Q: The target is a catechol 2,3-dioxygenase from Micromonosporaceae, possibly just one domain of it: MAVQLNHTIVHTRDKRRSAQFLVQLLGLAQPTEYGPFLVVHVANDVSLDFVDDPGTIQPQHYAFLVTEKEFDQIFERIKAQGLTYWADPFHRRPGRINTNDGGRGVYWADPDGHNLEIITRPYGG

The starting binder is an antibody Fv: VH: EVQLVQSGPELKKPGASVKVSCKASGYDSTDSLINWVRQAPGQGLEWMGWISAALDETTYADDFKGRFVFSLDTSVSTAYLQISSLKAEDTAVYYCERRYDEDNWGQGTLVTVSS VL: DIQVTQSPSSLSASVGDRVTITCITSTDTYNYINWYQQKPGKVPKLLISGKNVLQPGVPSRFSGSGSGTDFTLTISSLQPEDVATYYCLQVENFIRTFGQGTKVEIK

Folding the sequences together gives this model.
Amino acid sequence: MAVQLNHTIVHTRDKRRSAQFLVQLLGLAQPTEYGPFLVVHVANDVSLDFVDDPGTIQPQHYAFLVTEKEFDQIFERIKAQGLTYWADPFHRRPGRINTNDGGRGVYWADPDGHNLEIITRPYGG
Amino acid sequence: EVQLVQSGPELKKPGASVKVSCKASGYDSTDSLINWVRQAPGQGLEWMGWISAALDETTYADDFKGRFVFSLDTSVSTAYLQISSLKAEDTAVYYCERRYDEDNWGQGTLVTVSS
Amino acid sequence: DIQVTQSPSSLSASVGDRVTITCITSTDTYNYINWYQQKPGKVPKLLISGKNVLQPGVPSRFSGSGSGTDFTLTISSLQPEDVATYYCLQVENFIRTFGQGTKVEIK
């Protein structure tokens, strides 16, 4: 069995708002409670575990591999929510998506400034 | 470049119906989410709701549930706003809008309702 | 129940003046606030998204700032072509709420 990422912790000012924000945009199942965490499951048995953090939150990057149909749906929700989105991770190309690596990609920010991304093809292959 | 071209102005009597069209020229059925926005004469912007083929969803603002119906005909890249049982207070400019590479507004359709 | 209040409702200023427009929301926006410009007889145009992200082609004299429920659009040096009505927009749970608008004129 190869080493697999199983979960990561997402630090938030408000775990309920941040977890709900993600599941609404990505079209995921509602978060489940586990101790201090709200747990969001993605495919391949990985979860994002949202926790309240009273300290300074350092922005992190979370990228999700999606199908072309899922990209269309998620991008429509990003636009319906009126969010700013960018073609690049450094937020230099607002209002654009990219076609890097032969697929599509787009970035947006969550309520705590975490840099979210969807891509339809993995980069680097 | 994508442009949103709306149908021309309409003059209607109270109780009639109107159907405003919003055609995307150039390209892109995959980016079909269309917002509708109303602006009564001398007034501000009022969001009416949106429709999306990709989500297979329609959302109406509370004040626009009932007499206002959005629809799409994706075969001709056209969105429609239908208003039934027209009232004098429906007199306004109606805009369609979507964001693609940049925000994109139709030119507006003036609907005038008078007896 | 989301409310978005702009102030002032109108203002008149000289060319070169610094102009500020305030947008106050009833709930924390988490910086998800947009600003639109509508020139007389024209369609609305997005100027700033996400509180402070200037859209392509928008002059650098426009800027946005604020946090929480208080947001500001600033025109650092008013120009004749800036005569317009300005709207802020909050989006929450896919519901869009415009402020009532601020009309800017040259005296």
């Amino acid at each position: 069995m190869a080493v697999q990422l199983n979960h990561t912790i997402v630090h938030t000012r408000d775990k309920r708002r941040s977890a709900q924000f993600l599941v609404q945009l990505l079209g995921l199942a509602q978060p489940t409670e586990y101790g201090p965490f709200l747990v969001v499951h993605v495919a391949n048995d990985v979860s994002l575990d949202f926790v309240d953090d009273p300290g300074t939150i350092q922005p992190q990057h979370y990228a999700f591999l999606v199908t072309e149909k899922e990209f269309d749906q998620i991008f429509e929700r990003i636009k319906a929510q009126g969010l700013t989105y960018w073609a690049d991770p450094f937020h230099r190309r607002p209002g654009r998506i990219n076609t890097n690596d032969g697929g599509r990609g787009v970035y947006w920010a969550d309520p705590d400034g975490h840099n979210l991304e969807i891509i339809t093809r993995p980069y680097g292959g | 470049e994508v442009q949103l071209v709306q149908s021309g102005p309409e003059l209607k009597k109270p109780g009639a119906s109107v159907k405003v069209s919003c055609k995307a020229s150039g390209y892109d059925s995959t980016d079909s989410l269309i917002n509708w926005v109303r602006q009564a004469p001398g007034q501000g912007l009022e969001w009416m709701g949106w429709i999306s083929a990709a989500l297979d969803e329609t959302t109406y603002a509370d004040d626009f549930k009932g007499r206002f119906v959005f629809s799409l005909d994706t075969s001709v890249s056209t969105a429609y706003l239908q208003i039934s049982s027209l009232k004098a207070e429906d007199t306004a400019v109606y805009y369609c809008e979507r964001r693609y590479d940049e925000d994109n507004w139709g030119q507006g359709t003036l609907v005038t309702v008078s007896s | 129940d989301i409310q978005v209040t702009q102030s002032p409702s109108s203002l008149s200023a000289s060319v070169g003046d610094r102009v500020t427009i305030t947008c106050i929301t009833s709930t924390d926006t988490y910086n998800y606030i947009n600003w639109y410009q509508q020139k007389p007889g024209k369609v609305p145009k997005l100027l700033i998204s996400g509180k402070n992200v200037l859209q392509p082609g928008v002059p650098s004299r426009f800027s946005g700032s604020g946090s929480g429920t208080d947001f500001t659009l600033t025109i650092s040096s008013l120009q004749p072509e800036d005569v317009a009505t300005y709207y802020c927009l909050q989006v929450e749970n896919f519901i869009r709420t415009f402020g009532q608008g601020t009309k800017v004129e040259i005296k």

Where do they meet?

A: The site centres on the target helix from F71 to Q81 and the following loop, G82 to W86. Nearby lie helical residues R17, F21 and Q24, and loop residues P94 to I97, R104 and P111. Target residues have no prefix, while H: and L: mark the binder's heavy and light chains, each numbered sequentially. However plausible, the structures and binding effects here are computed, not measured.

Q: What comes of Y to R at position L:32, V to P at L:53 and F to Y at L:94?

A: Predicted binding is sharply reduced, so the starting design remains the parent, the best so far. In it, L:Y32 lies against F21, L83 and P111, L:V53 against T84 and P94, and L:F94 against Q24, L25, R77, A80 and Q81. The variant cannot be placed reliably, so contacts cannot show which change is responsible.

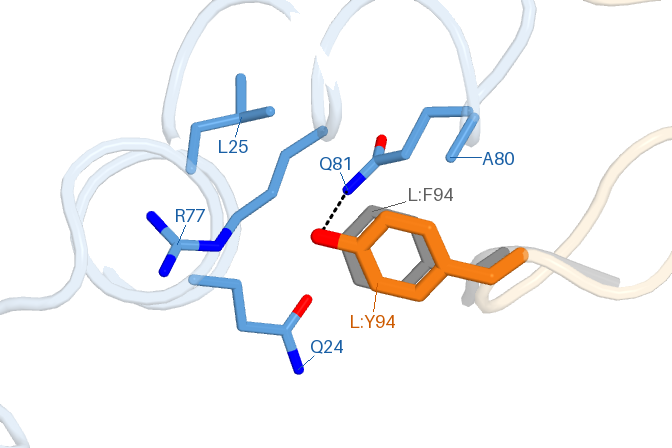
F to Y at L:94 near Q24, R77, A80 and Q81, with the old side chain gray, the new one orange and target residues blue. Here and below, any dashes link polar atoms that lie close in one sampled model; only those that persist from model to model count as bonds in the text.

Q: And A to N at position H:54?

A: It is predicted to boost binding and enters the parent. Both side chains rest against E76. A polar amide may suit that carboxylate better than a methyl group does, though no new hydrogen bond appears in this round.

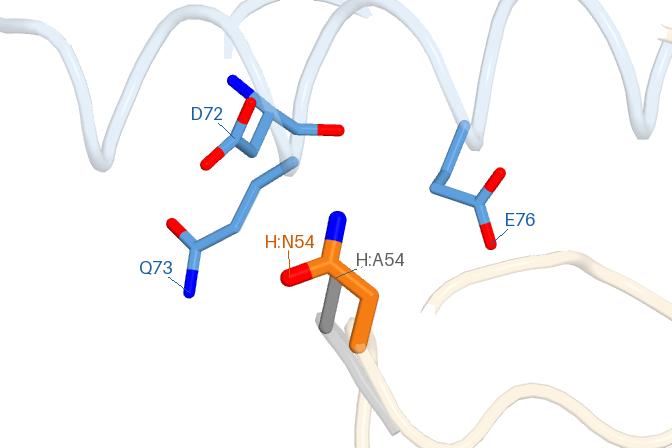
A to N at H:54, beside D72, Q73 and E76.

Q: What about D to S at position H:31, D to E at H:101, N to I at L:31 and Y to G at L:32?

A: Predicted binding is improved, and all four carry forward. H:S31 hydrogen-bonds to K79, where the aspartate only grazes E76, and H:E101 reaches R96. L:G32 gives up the tyrosine's packing and its bonds to the A109 and D110 backbone, but L:I31 now covers hydrophobic L83. The salt bridge from L:E92 to R17 also goes. Less negative charge near E76 and the new packing may outweigh the losses, but no change is isolated.

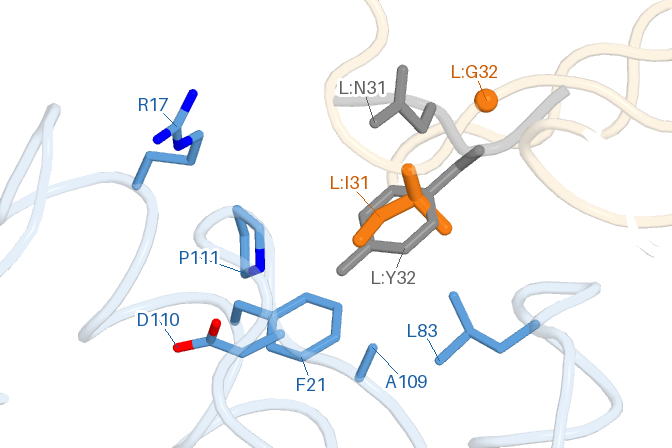
Y to G at L:32 and N to I at L:31, with F21, L83 and P111.

Q: How does S to R at position L:49 fare?

A: It is far inferior by the score and is dropped. This framework serine hydrogen-bonds to T84, which arginine hardly touches. The bonds from L:N34 and H:R99 to the G82 and L83 backbone vanish, as does H:W50's contact with A80. Arginine is probably too bulky to let this loop sit close.

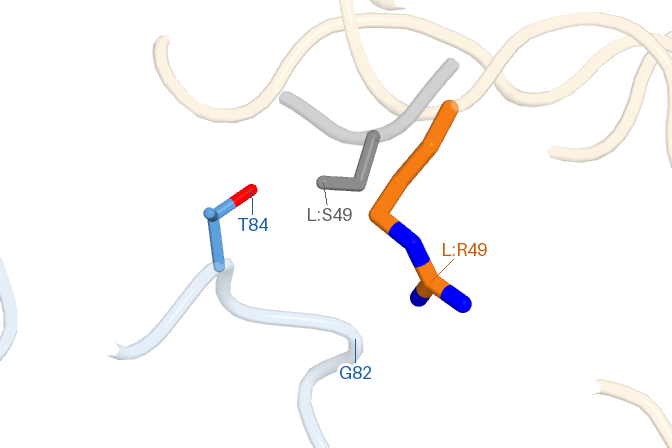
S to R at L:49, beside G82 and T84.

Q: Suppose a round combines S to D at position H:32, L to V at H:33, E to Q at H:101 and N to H at L:93?

A: That is predicted to diminish binding greatly, and the parent stands. H:D32 replaces a hydrogen bond to E76 with a nearby negative charge, a likely source of repulsion, and L:H93 loses the bond to Q24. H:V33 adds packing along the helix, while H:Q101 trades R96 contact for a backbone bond with G95. Bonds to Q81, G82 and L83 are lost elsewhere.

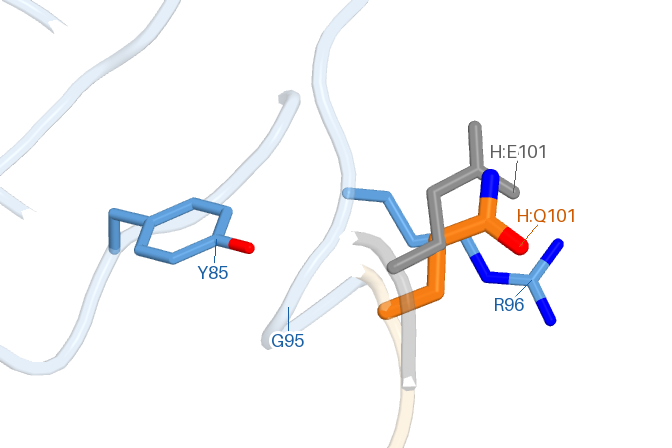
E to Q at H:101, with Y85, G95 and R96.

Q: What of S to R at position H:32, L to M at H:33 and E to L at L:92?

A: Predicted binding is reduced, so none is kept. Despite its opposite charge, H:R32 only skims E76, losing serine's hydrogen bond. H:M33 lies against E76 and A80 but lacks leucine's backbone bond to E76. Position L:92 stays marginal. The lost bonds may explain the decline, although H:N54 gains one to E76.

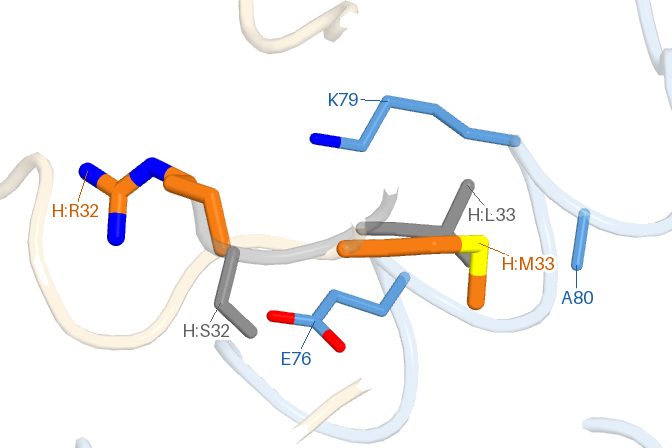
L to M at H:33 and S to R at H:32, with E76, K79 and A80.

Q: And R to L at position H:99?

A: Predicted binding is essentially unchanged, and the parent stays. Arginine bonds to K79 and the L83 backbone and leans on Y85, whereas leucine simply rests on K79. New bonds from H:N54 to E76 and H:Y100 to K79 may compensate, so the arginine appears dispensable.

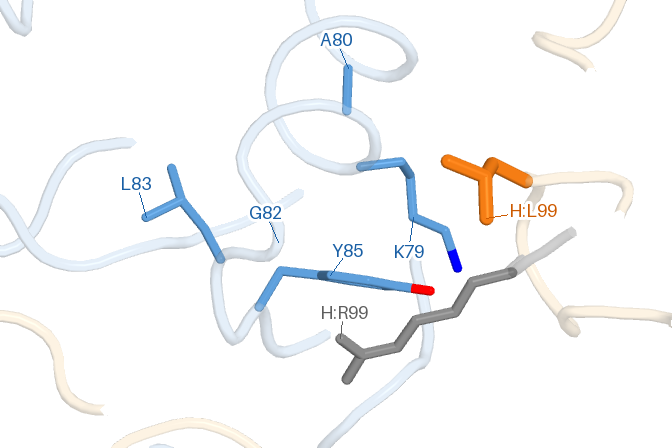
R to L at H:99, near K79, L83 and Y85.

Q: What follows from R to G at position H:99, D to E at H:103 and Q to M at L:55?

A: The variant is superior by the score and becomes the parent. H:G99 keeps the backbone bond to K79 while shedding arginine's other contacts. Again H:N54 bonds to E76 and H:Y100 to K79. H:E103 makes no lasting contact, and L:M55 just brushes G95. Glycine may let the binder's loop settle, but leucine yields those same new bonds, so they do not explain the gain alone.

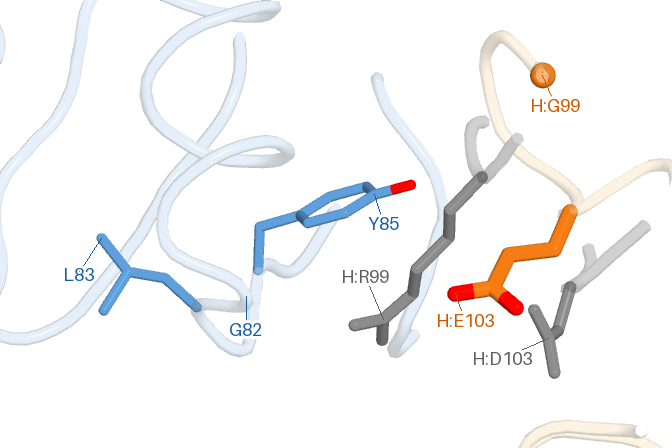
R to G at H:99 and D to E at H:103, with G82, L83 and Y85.

Q: How about S to K at position H:52, G to L at H:99 and G to F at L:50?

A: Predicted binding is greatly reduced, and the changes are discarded. The parent's small residues hydrogen-bond to E76, K79 and T84, respectively. No dependable arrangement emerges for the variant. Since leucine is tolerated earlier at H:99, crowding at H:52 or L:50 is the likelier guess.

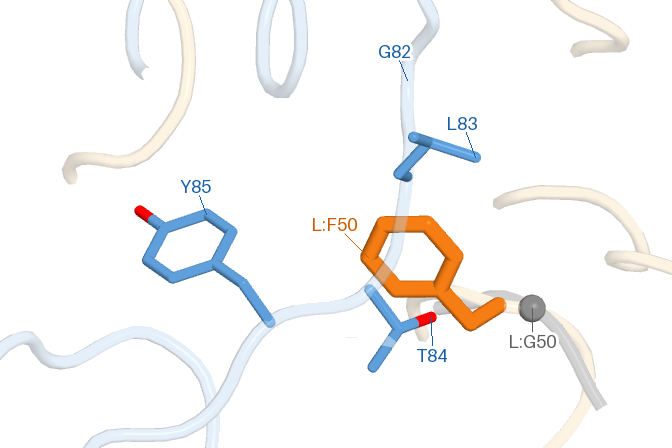
G to F at L:50, overlaid on the parent's pose beside G82, L83, T84 and Y85.

Q: And Y to N at position H:100, D to K at L:28 and N to V at L:34?

A: This set is inferior by the score and is left behind. H:Y100 packs against F75 and I97 and bonds to K79 and R104; the shorter asparagine offers only a backbone bond to Y85. Valine's side chain cannot reproduce L:N34's bond to G82. Position L:28 stays out of steady contact, so the other changes probably matter more.

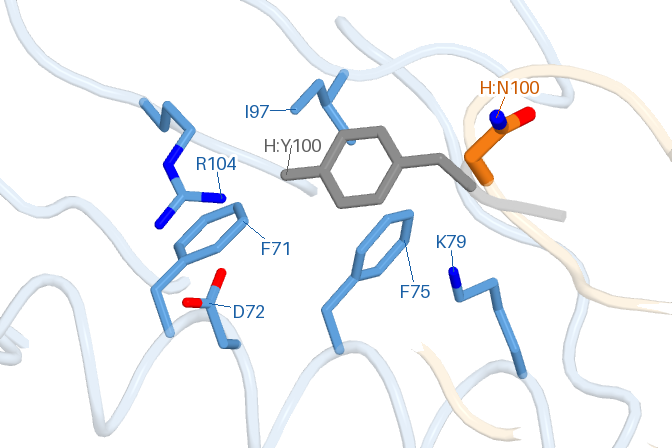
Y to N at H:100, among F75, K79, I97 and R104.

Q: What does V to T at position L:53 do?

A: It leaves predicted binding about level, and valine stays. Threonine keeps the T84 and P94 contacts, presumably through its similar shape. Losing W86 seems to cost little.

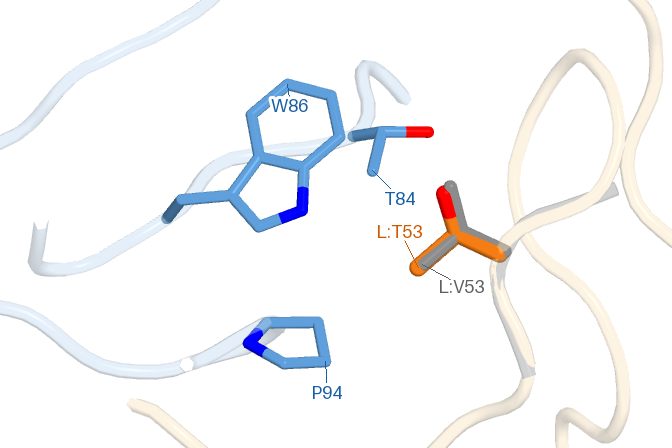
V to T at L:53, beside T84, W86 and P94.

Q: What about S to T at position H:31, N to W at L:34, V to W at L:53 and F to V at L:94?

A: Together they are predicted to diminish binding sharply, so the parent holds. L:V94 retains A80 and Q81 packing but loses Q24, R77 and the backbone bond to Q81. L:W34 still bonds to G82, L:W53 shifts from T84 toward the target's H91, and H:31 remains peripheral. H:G99 and H:Y100 lose their bonds to K79, perhaps because the bulky tryptophans displace the binder.

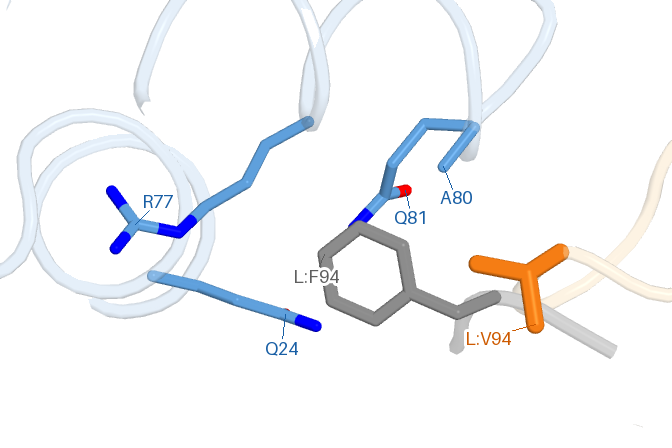
F to V at L:94, with Q24, R77, A80 and Q81.

Q: And D to T at position H:28, E to Y at L:92 and R to W at L:96?

A: Predicted binding is roughly unchanged, and nothing is adopted. Neither H:28 nor L:92 engages the target much, before or after. L:W96 keeps arginine's bond to the A80 backbone but not to K79, suggesting that positive charge is not essential there.

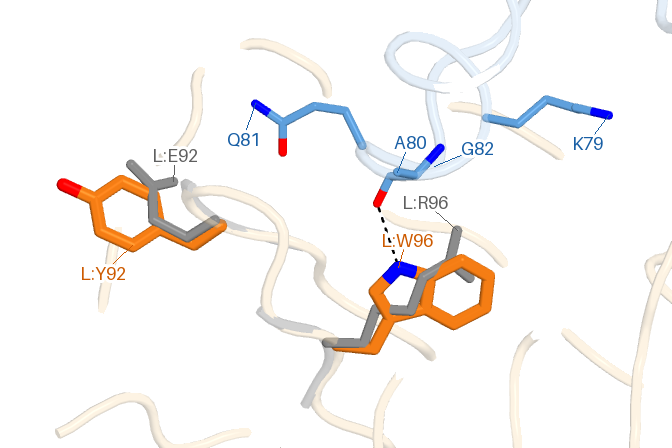
R to W at L:96 and E to Y at L:92, near K79, A80 and Q81.

Q: What comes of G to D at position H:99, I to N at L:31, P to K at L:56 and F to K at L:94?

A: The result is far inferior by the score and is set aside. L:K94 loses most of the ring's contacts, and L:K56 brings a positive charge near the target's R96; both plausibly hurt. H:D99 adds a bond to Y85 and L:N31 still meets L83, but light-chain bonds to G82 and T84 disappear.

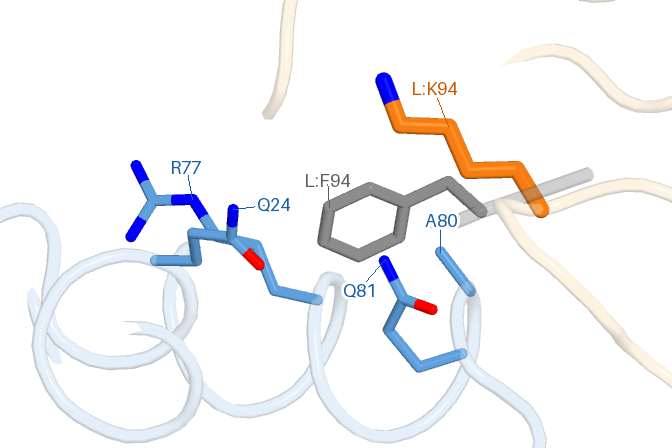
F to K at L:94, with Q24, R77, A80 and Q81.

Q: Which design leads overall?

A: The one combining H:S31, H:N54, H:G99, H:E101, H:E103, L:I31, L:G32 and L:M55, whose predicted binding is greatly improved over the start, with a confidently modelled interface: VH: EVQLVQSGPELKKPGASVKVSCKASGYDSTSSLINWVRQAPGQGLEWMGWISANLDETTYADDFKGRFVFSLDTSVSTAYLQISSLKAEDTAVYYCERGYEEENWGQGTLVTVSS VL: DIQVTQSPSSLSASVGDRVTITCITSTDTYIGINWYQQKPGKVPKLLISGKNVLMPGVPSRFSGSGSGTDFTLTISSLQPEDVATYYCLQVENFIRTFGQGTKVEIK

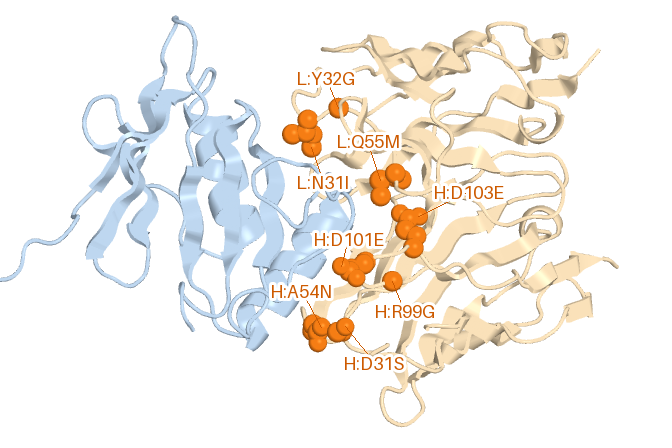
The whole complex, with the target pale blue, the binder pale orange and side chains differing from the start as orange spheres.

Q: What does this target want from a binder?

A: The predictions favor neutral polar residues around E76, at H:32, H:52 and H:54, with hydrophobic H:L33, H:W50 and H:L55 along the helix. They favor a close fit to the G82 to T84 loop through L:N34, small L:S49 and L:G50, and nonpolar L:I31. Aromatic H:Y100 and L:F94 each span several target residues, while H:E101 and H:E102 meet R96, the latter through a salt bridge. Positions H:99, L:53 and L:96 allow some variation.

The clearest thing to avoid is arginine at L:49. The predictions also disfavor like charges beside E76 or R96 and replacing either aromatic, though those lessons come from combined changes and are less certain.